# Substitutions in a minibinder against a LAGLIDADG homing endonuclease domain

The target was a homing endonuclease LAGLIDADG domain-containing protein from the Parcubacteria group.

Target sequence: MNKLTIAQRAYIAGFLDGDGSIYVRLKPNATYRFRYQVAPNIVFFQSMKARFGLENIQNILGIGYLRDRNDGIVEYTIGDEVSIAALLDCIYPYLYLKRKQAVIMLTILKKKKLVATGSDFLKLCALIDRFQLLNYSKKRIQTRSAVQKTLLAEGILTP

Starting binder sequence: DKEELRDVLAGFMYAVRKKYRKLVNIEEIERMRKEIKSLIDKGKVKEARKLFDEMVNIVKEAI

In silico complex, binder last:
Amino acid sequence: MNKLTIAQRAYIAGFLDGDGSIYVRLKPNATYRFRYQVAPNIVFFQSMKARFGLENIQNILGIGYLRDRNDGIVEYTIGDEVSIAALLDCIYPYLYLKRKQAVIMLTILKKKKLVATGSDFLKLCALIDRFQLLNYSKKRIQTRSAVQKTLLAEGILTP
Amino acid sequence: DKEELRDVLAGFMYAVRKKYRKLVNIEEIERMRKEIKSLIDKGKVKEARKLFDEMVNIVKEAI
């Protein structure tokens, strides 16, 4: 991630507070030790007509990728854990409306590295569940309860 | 410093004007923004920061 001026940090933080989302997805994937990929994301949204604003942020940061949706929205996504942590550390002093989400994201990234047991993984999933309440997520595909059922069925977790 | 506070104020007002305009008393918030800017212009940075923090709390309580 590129070095940022104070003005750039404040601009990006304001953009995230207004038109962004900080979230984590649990993606089912049998090749993972606990059968789910923990997929953290920071996403910025704009209309197609204002795509240049997202291109500008991408050029400033030097990370992430753009995706054009069919409904006329462009998403600028940062999904790399190192880049997410670096961005949040950099802009945190200038975030005001998504500070809790930033703290929970950094906590999830730290705890993800320390997961050793199915029980550790379920604690991480509980953090992800609480996180989604802050974001008013419309789609909750995976929850701690769903992960627990899978781990019990696979014999990874025992009663 | 006052330049950092100007940038922070601008970033926060972007979010309020774009996303939260209908959820807050935007006229009151804009009045506070003008007062904060005036304090910054006069070099009264500590006073400006205190008023900015108050504005942030008002927005947080409204959304």

All structures and binding outcomes described here were computed rather than measured, and experiments might show otherwise.

## Aspartate 7 to alanine, alanine 10 to lysine and lysine 19 to arginine

With these three substitutions in helix 1, the complex was predicted to form more readily than with the starting binder. Binder Asp7 had rested against target Ala7, whereas the new alanine only grazed target Ile6, Ala7 and Ala10. Binder Arg19 kept the lysine's packing against target Gly18, adding a hydrogen bond to its backbone and a salt bridge to target Asp19. Binder position 10 made no lasting contact in either form.

Removing a charge from a nonpolar patch and adding polar bonds could both have helped, but their effects were not separated. This mutant became the baseline, the design on which further substitutions were made.

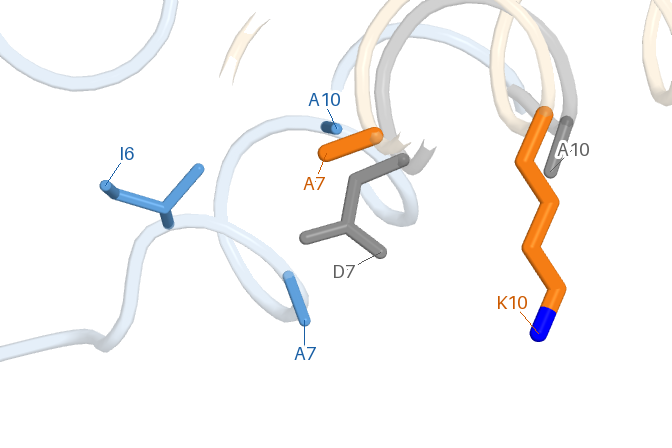
Aspartate 7 to alanine and alanine 10 to lysine, with old side chains in gray, new ones in orange, and target Ile6, Ala7 and Ala10 in blue. Here and below, any dashes link polar atoms that lie close in one sampled model; the description keeps to bonds found in a majority of the models.

## Isoleucine 63 to valine

The Val63 mutant was predicted to be a worse binder than the baseline and was set aside. Ile63, at the binder's C-terminus, had packed against target Leu97. Valine, one carbon smaller, did not sustain that contact, suggesting that the position needed reach as well as hydrophobicity.

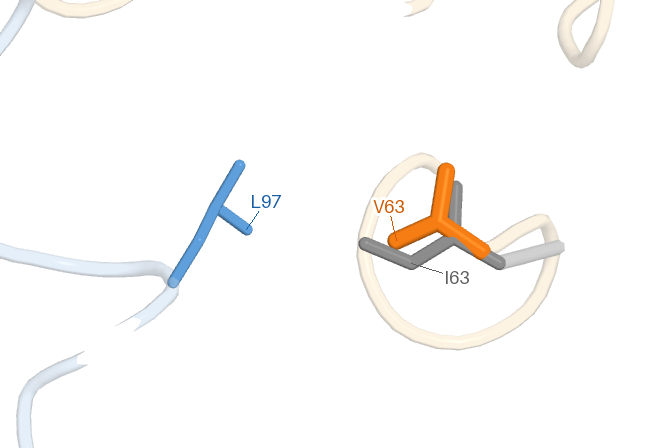
Isoleucine 63 to valine, with target Leu97.

## Alanine 7 to valine, valine 8 to glutamate and arginine 49 to lysine

The predictions suggested that this mutant might well bind less tightly than the baseline, which was retained. Binder Val8 had lain against target Tyr94 and Tyr96, while binder Ala7 and Arg49 had made only glancing contacts, the latter with target Tyr96. The mutant could not be placed reliably on the target. A carboxylate beside aromatic rings or crowding at position 7 may have been responsible.

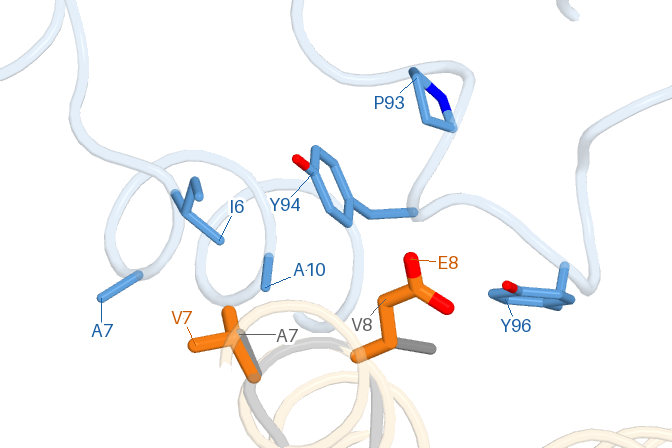
Valine 8 to glutamate and alanine 7 to valine, overlaid on the baseline pose, with target Ile6, Ala10, Tyr94 and Tyr96.

## Alanine 15 to threonine

With threonine at position 15, the complex was predicted to form far less readily, and alanine was kept. Binder Ala15 had packed against target Asp17, but the mutant had no dependable binding mode. Threonine branches close to the backbone and favors helices less than alanine does, so it probably suited this close approach poorly.

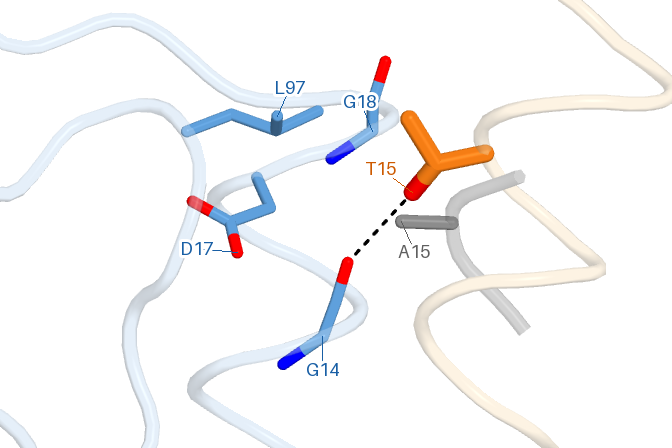
Alanine 15 to threonine, with target Gly14, Asp17, Gly18 and Leu97.

## Alanine 7 to leucine, glycine 11 to tyrosine and phenylalanine 12 to lysine

This mutant was modelled as a far worse binder and was discarded. Binder Gly11 had brushed target Ala10 and Gly14, and binder Phe12 had packed against target Tyr96 and Leu97. No convincing arrangement emerged afterwards. The substitutions enlarged two small residues facing the target and exchanged an aromatic ring for a charge, any of which could have been costly.

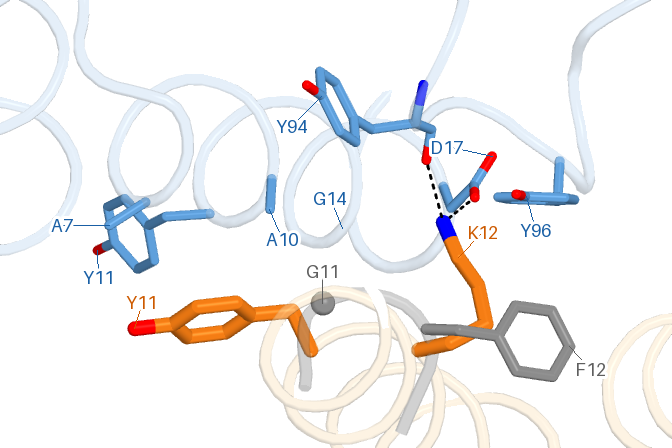
Phenylalanine 12 to lysine and glycine 11 to tyrosine, with target Ala10, Gly14, Tyr94 and Tyr96.

## Valine 8 to lysine and lysine 60 to glutamine

Taken together, these substitutions gave a mutant that might well bind more tightly, according to the predictions, and it became the baseline. Binder Lys8 kept the valine's contact with target Tyr94 but lost that with Tyr96. In helix 3, binder Gln60 hydrogen-bonded to the backbone of target Tyr96, as the lysine had. Lysine's methylene groups can lie along a ring while its charge stays solvated, which may have suited position 8, but no added contact explained the gain.

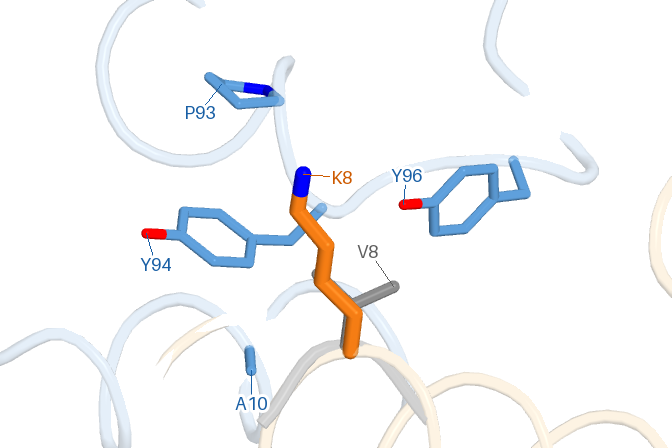
Valine 8 to lysine, with target Ala10, Pro93, Tyr94 and Tyr96.

## Glutamate 54 to lysine

After this charge reversal in helix 3, the complex was expected to form about as readily as before. Neither side chain engaged the target persistently, consistent with a position outside the interface. The baseline kept Glu54.

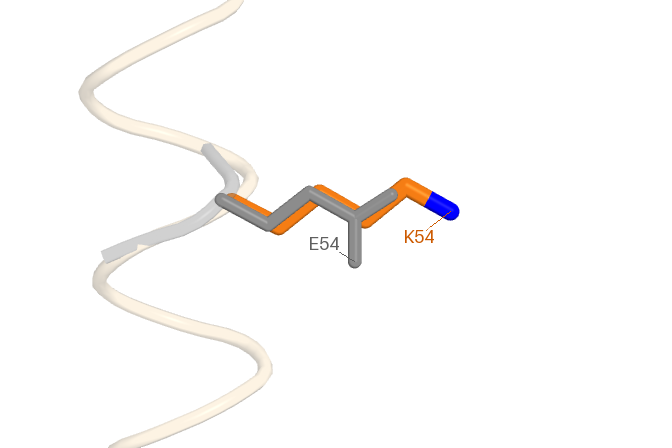
Glutamate 54 to lysine, with no target residue near enough to be drawn.

## Alanine 7 to isoleucine and lysine 8 to isoleucine

The double isoleucine mutant was predicted to be a far worse binder and was dropped. Binder Ala7 had skimmed target Ile6, Ala7 and Ala10, and binder Lys8 had leaned on target Tyr94; the new contacts could not be established. Since position 8 had already accommodated a branched valine, added bulk at position 7 seemed the likelier cause, although it was not tested alone.

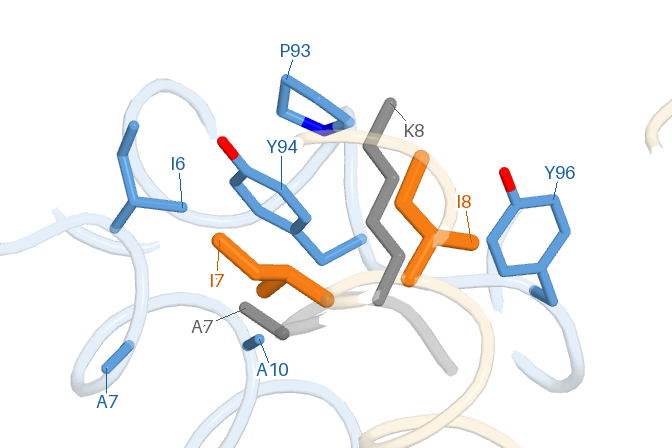
Lysine 8 to isoleucine and alanine 7 to isoleucine, with target Ile6, Ala7, Ala10 and Tyr94.

## Phenylalanine 12 to isoleucine, tyrosine 20 to phenylalanine and isoleucine 63 to threonine

Modelling indicated that this mutant might well bind far less tightly, so the baseline stood. All three original binder residues had packed against target Leu97, and binder Tyr20 had also hydrogen-bonded to the backbone of target Asp17. The mutant found no well-defined position on the target. Loss of the tyrosine hydroxyl and thinner hydrophobic cover around target Leu97 were both plausible reasons.

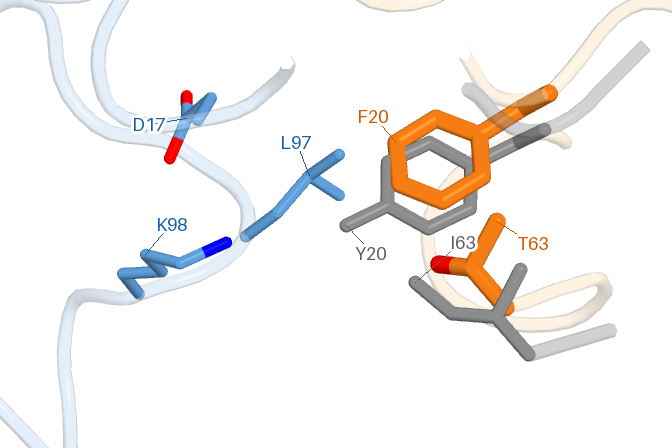
Tyrosine 20 to phenylalanine and isoleucine 63 to threonine, with target Asp17, Leu97 and Lys98.

## Arginine 17 to tyrosine, arginine 19 to lysine and leucine 23 to methionine

When the binder carried these substitutions, its complex was predicted to form more readily, and all three entered the baseline. Binder positions 17 and 23 had no stable target contact before or after. The restored Lys19 packed against target Gly18, which was also the arginine's only steady contact in the preceding baseline. The contacts therefore left the improvement unexplained, though arginine at position 19 was evidently dispensable.

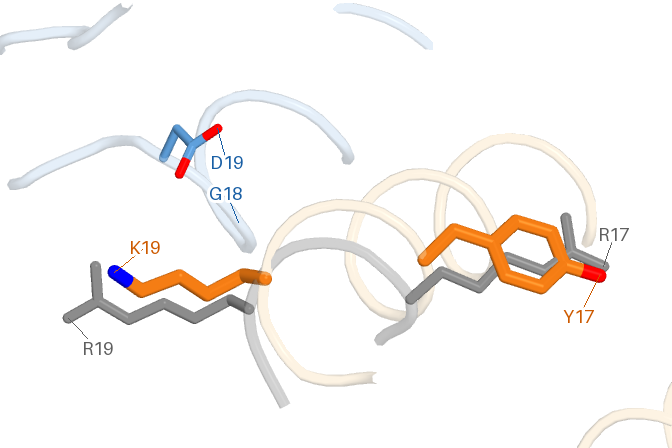
Arginine 19 to lysine and arginine 17 to tyrosine, with target Gly18 and Asp19.

## Lysine 8 to phenylalanine, tyrosine 14 to arginine and lysine 19 to glutamate

This mutant was computed to be a far worse binder and was not carried forward. Binder Tyr14 had covered target Tyr11, Gly14 and Phe15, while binder Lys8 and Lys19 had met target Tyr94 and Gly18, respectively. The mutant's placement was uncertain. Possible causes included lost aromatic packing at position 14, a bulky ring at position 8, and repulsion between binder Glu19 and target Asp17 or Asp19.

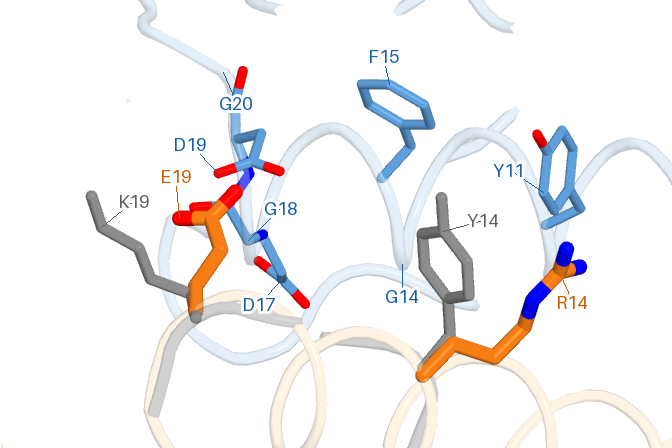
Tyrosine 14 to arginine and lysine 19 to glutamate, overlaid on the baseline pose, with target Tyr11, Phe15, Gly18 and Asp19.

## Lysine 8 to methionine, glycine 11 to tyrosine and phenylalanine 52 to tyrosine

By prediction, this mutant might well bind far less tightly, and it was rejected. Binder Lys8 and Phe52 had contacted target Tyr94 and Tyr96, respectively, but no trustworthy complex was obtained after the substitutions. Binder Gly11 had approached target Ala10 and Gly14 even without a side chain, so a tyrosine there probably lacked room. The other two substitutions may also have contributed.

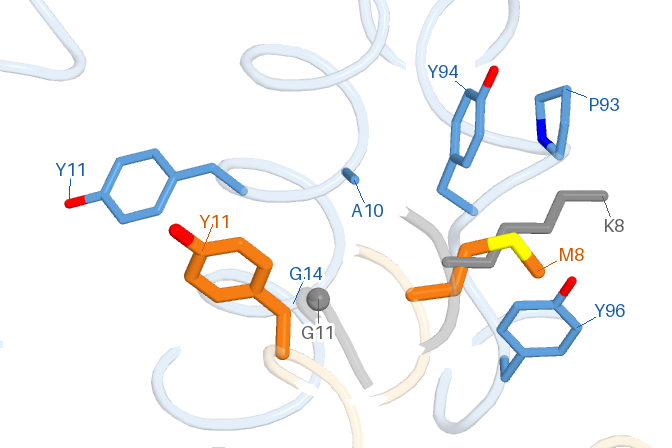
Lysine 8 to methionine and glycine 11 to tyrosine, with target Ala10, Gly14, Tyr94 and Tyr96.

## Alanine 7 to isoleucine, lysine 8 to threonine and glutamine 60 to isoleucine

With these substitutions, the complex was expected to form far less readily, leaving the baseline unchanged. The mutant's contacts were unresolved, but an isoleucine side chain could not replace the hydrogen bond from binder Gln60 to the backbone of target Tyr96. Adjacent branched residues at positions 7 and 8 may also have disturbed helix 1 where it met target Ile6, Ala10 and Tyr94.

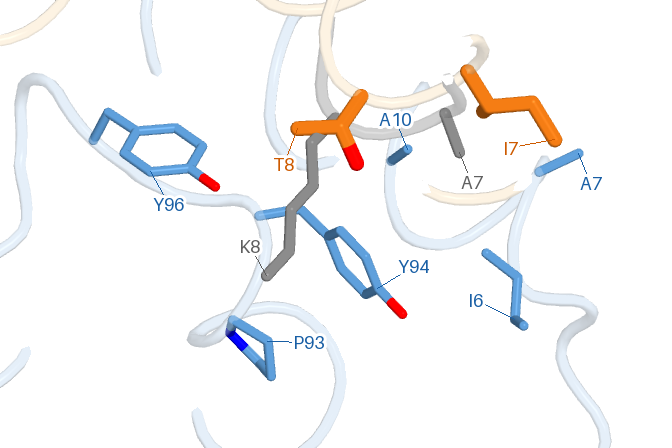
Lysine 8 to threonine and alanine 7 to isoleucine, with target Ile6, Ala7, Ala10 and Tyr94.

## Glycine 11 to asparagine

The Asn11 mutant was predicted to be a far worse binder, and glycine was retained. The light contact of binder Gly11 with target Ala10 and Gly14 gave way to an ill-defined complex. Because this substitution came alone, it supported the inference that glycine let the binder and target helices approach more closely than a medium-sized side chain allowed.

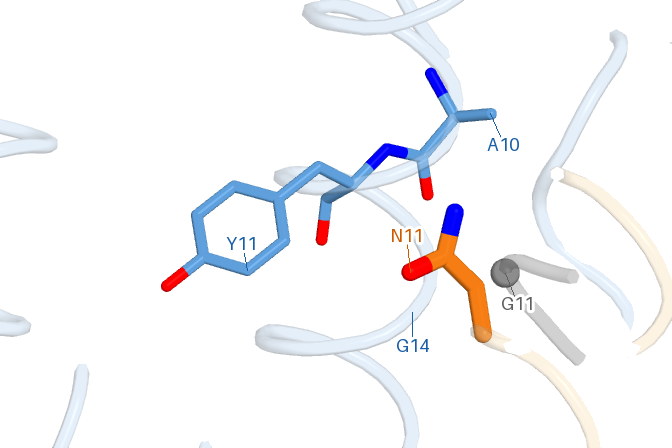
Glycine 11 to asparagine, with target Ala10, Tyr11 and Gly14.

## Leucine 9 to asparagine

Taken alone, this substitution gave a mutant that, as modelled, might well bind more tightly, and it became the baseline. Neither binder Leu9 nor Asn9 made a persistent contact with the target. Any benefit was presumably indirect, and the contacts did not account for it.

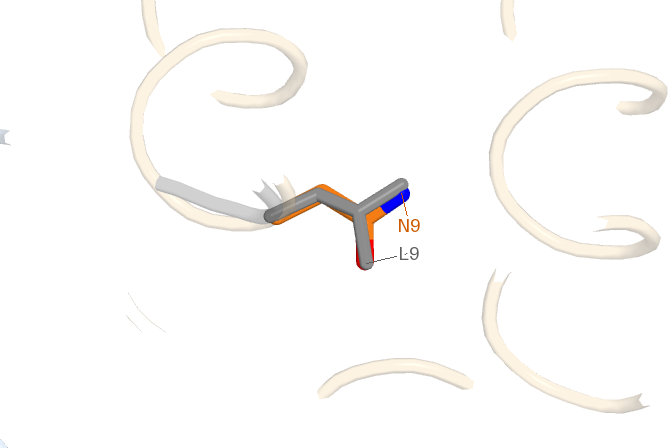
Leucine 9 to asparagine, with no target residue near enough to be drawn.

## Lysine 8 to tyrosine

With tyrosine at position 8, the complex was predicted to form far less readily, so lysine stayed. Binder Lys8 had packed against target Tyr94, whereas the mutant could not be positioned with confidence. Both valine and lysine had been accommodated here, suggesting that a large, rigid ring fitted poorly despite the aromatic target residues nearby.

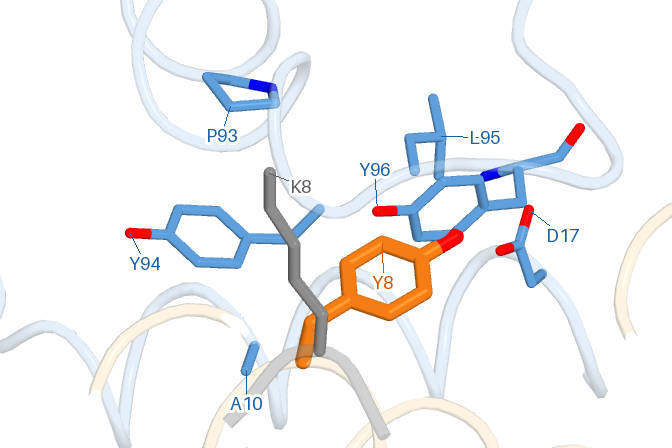
Lysine 8 to tyrosine, overlaid on the baseline pose, with target Pro93, Tyr94, Leu95 and Tyr96.

## Alanine 7 to valine, phenylalanine 52 to leucine and glutamine 60 to glutamate

This mutant was modelled as a far worse binder and was not adopted. Binder Phe52 had packed against target Tyr96, and binder Gln60 had hydrogen-bonded to that residue's backbone. No reliable geometry was found for the mutant. Leucine removed an aromatic surface, charged glutamate could not donate a hydrogen bond, and valine may have crowded target Ile6 and Ala10, but their separate effects remained unknown.

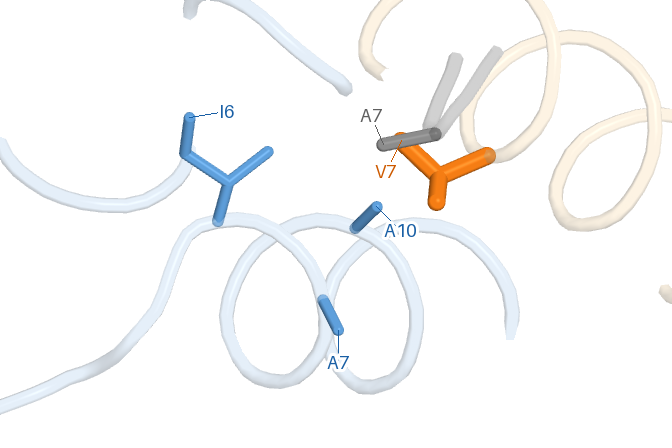
Alanine 7 to valine, with target Ile6, Ala7 and Ala10.

## The resulting design and what the predictions favored

The best design was the baseline established by leucine 9 to asparagine. It also carried aspartate 7 to alanine, valine 8 to lysine, alanine 10 to lysine, arginine 17 to tyrosine, leucine 23 to methionine and lysine 60 to glutamine. It was predicted to bind far better than the starting design, with a confidently modelled interface.

Final binder sequence: DKEELRAKNKGFMYAVYKKYRKMVNIEEIERMRKEIKSLIDKGKVKEARKLFDEMVNIVQEAI

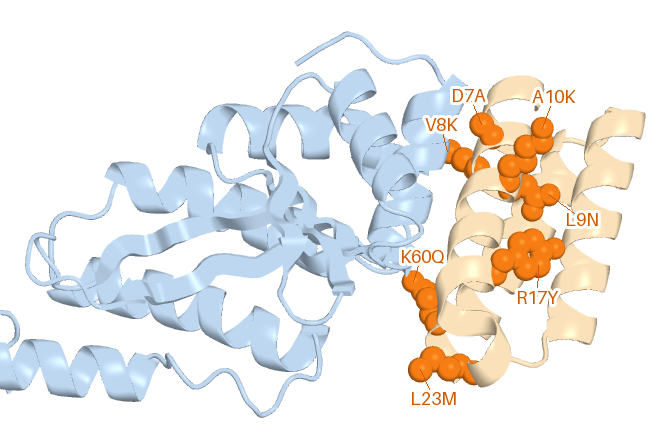
The whole final complex, with the target in pale blue, the binder in pale orange and the side chains that differ from the start as orange spheres.

The predictions favored hydrophobic cover around target Tyr96 and Leu97, supplied by binder Phe12, Tyr20, Phe52, Val56 and Ile63, with even valine apparently too short at position 63. Binder Tyr20 and Gln60 added hydrogen bonds to the target backbone at Asp17 and Tyr96, and lysine could also make the latter bond.

Along helix 1, the favored designs kept an aromatic Tyr14 against the target helix and a positive residue at position 19 beside target Gly18. Binder Lys18 formed a salt bridge with target Asp19 and a hydrogen bond with target Gln46, while binder Glu3 and Glu4 met target Ile6 and Tyr94, although these three binder residues were never varied.

The predictions also favored small binder residues where the helices met: glycine at 11, alanine at 15 and, on the weaker evidence of combined substitutions, alanine at 7. Position 8 accommodated lysine or valine against target Tyr94, but not tyrosine. The changes to avoid were added bulk along this close-fitting face and reduced hydrophobic cover around target Tyr96 and Leu97.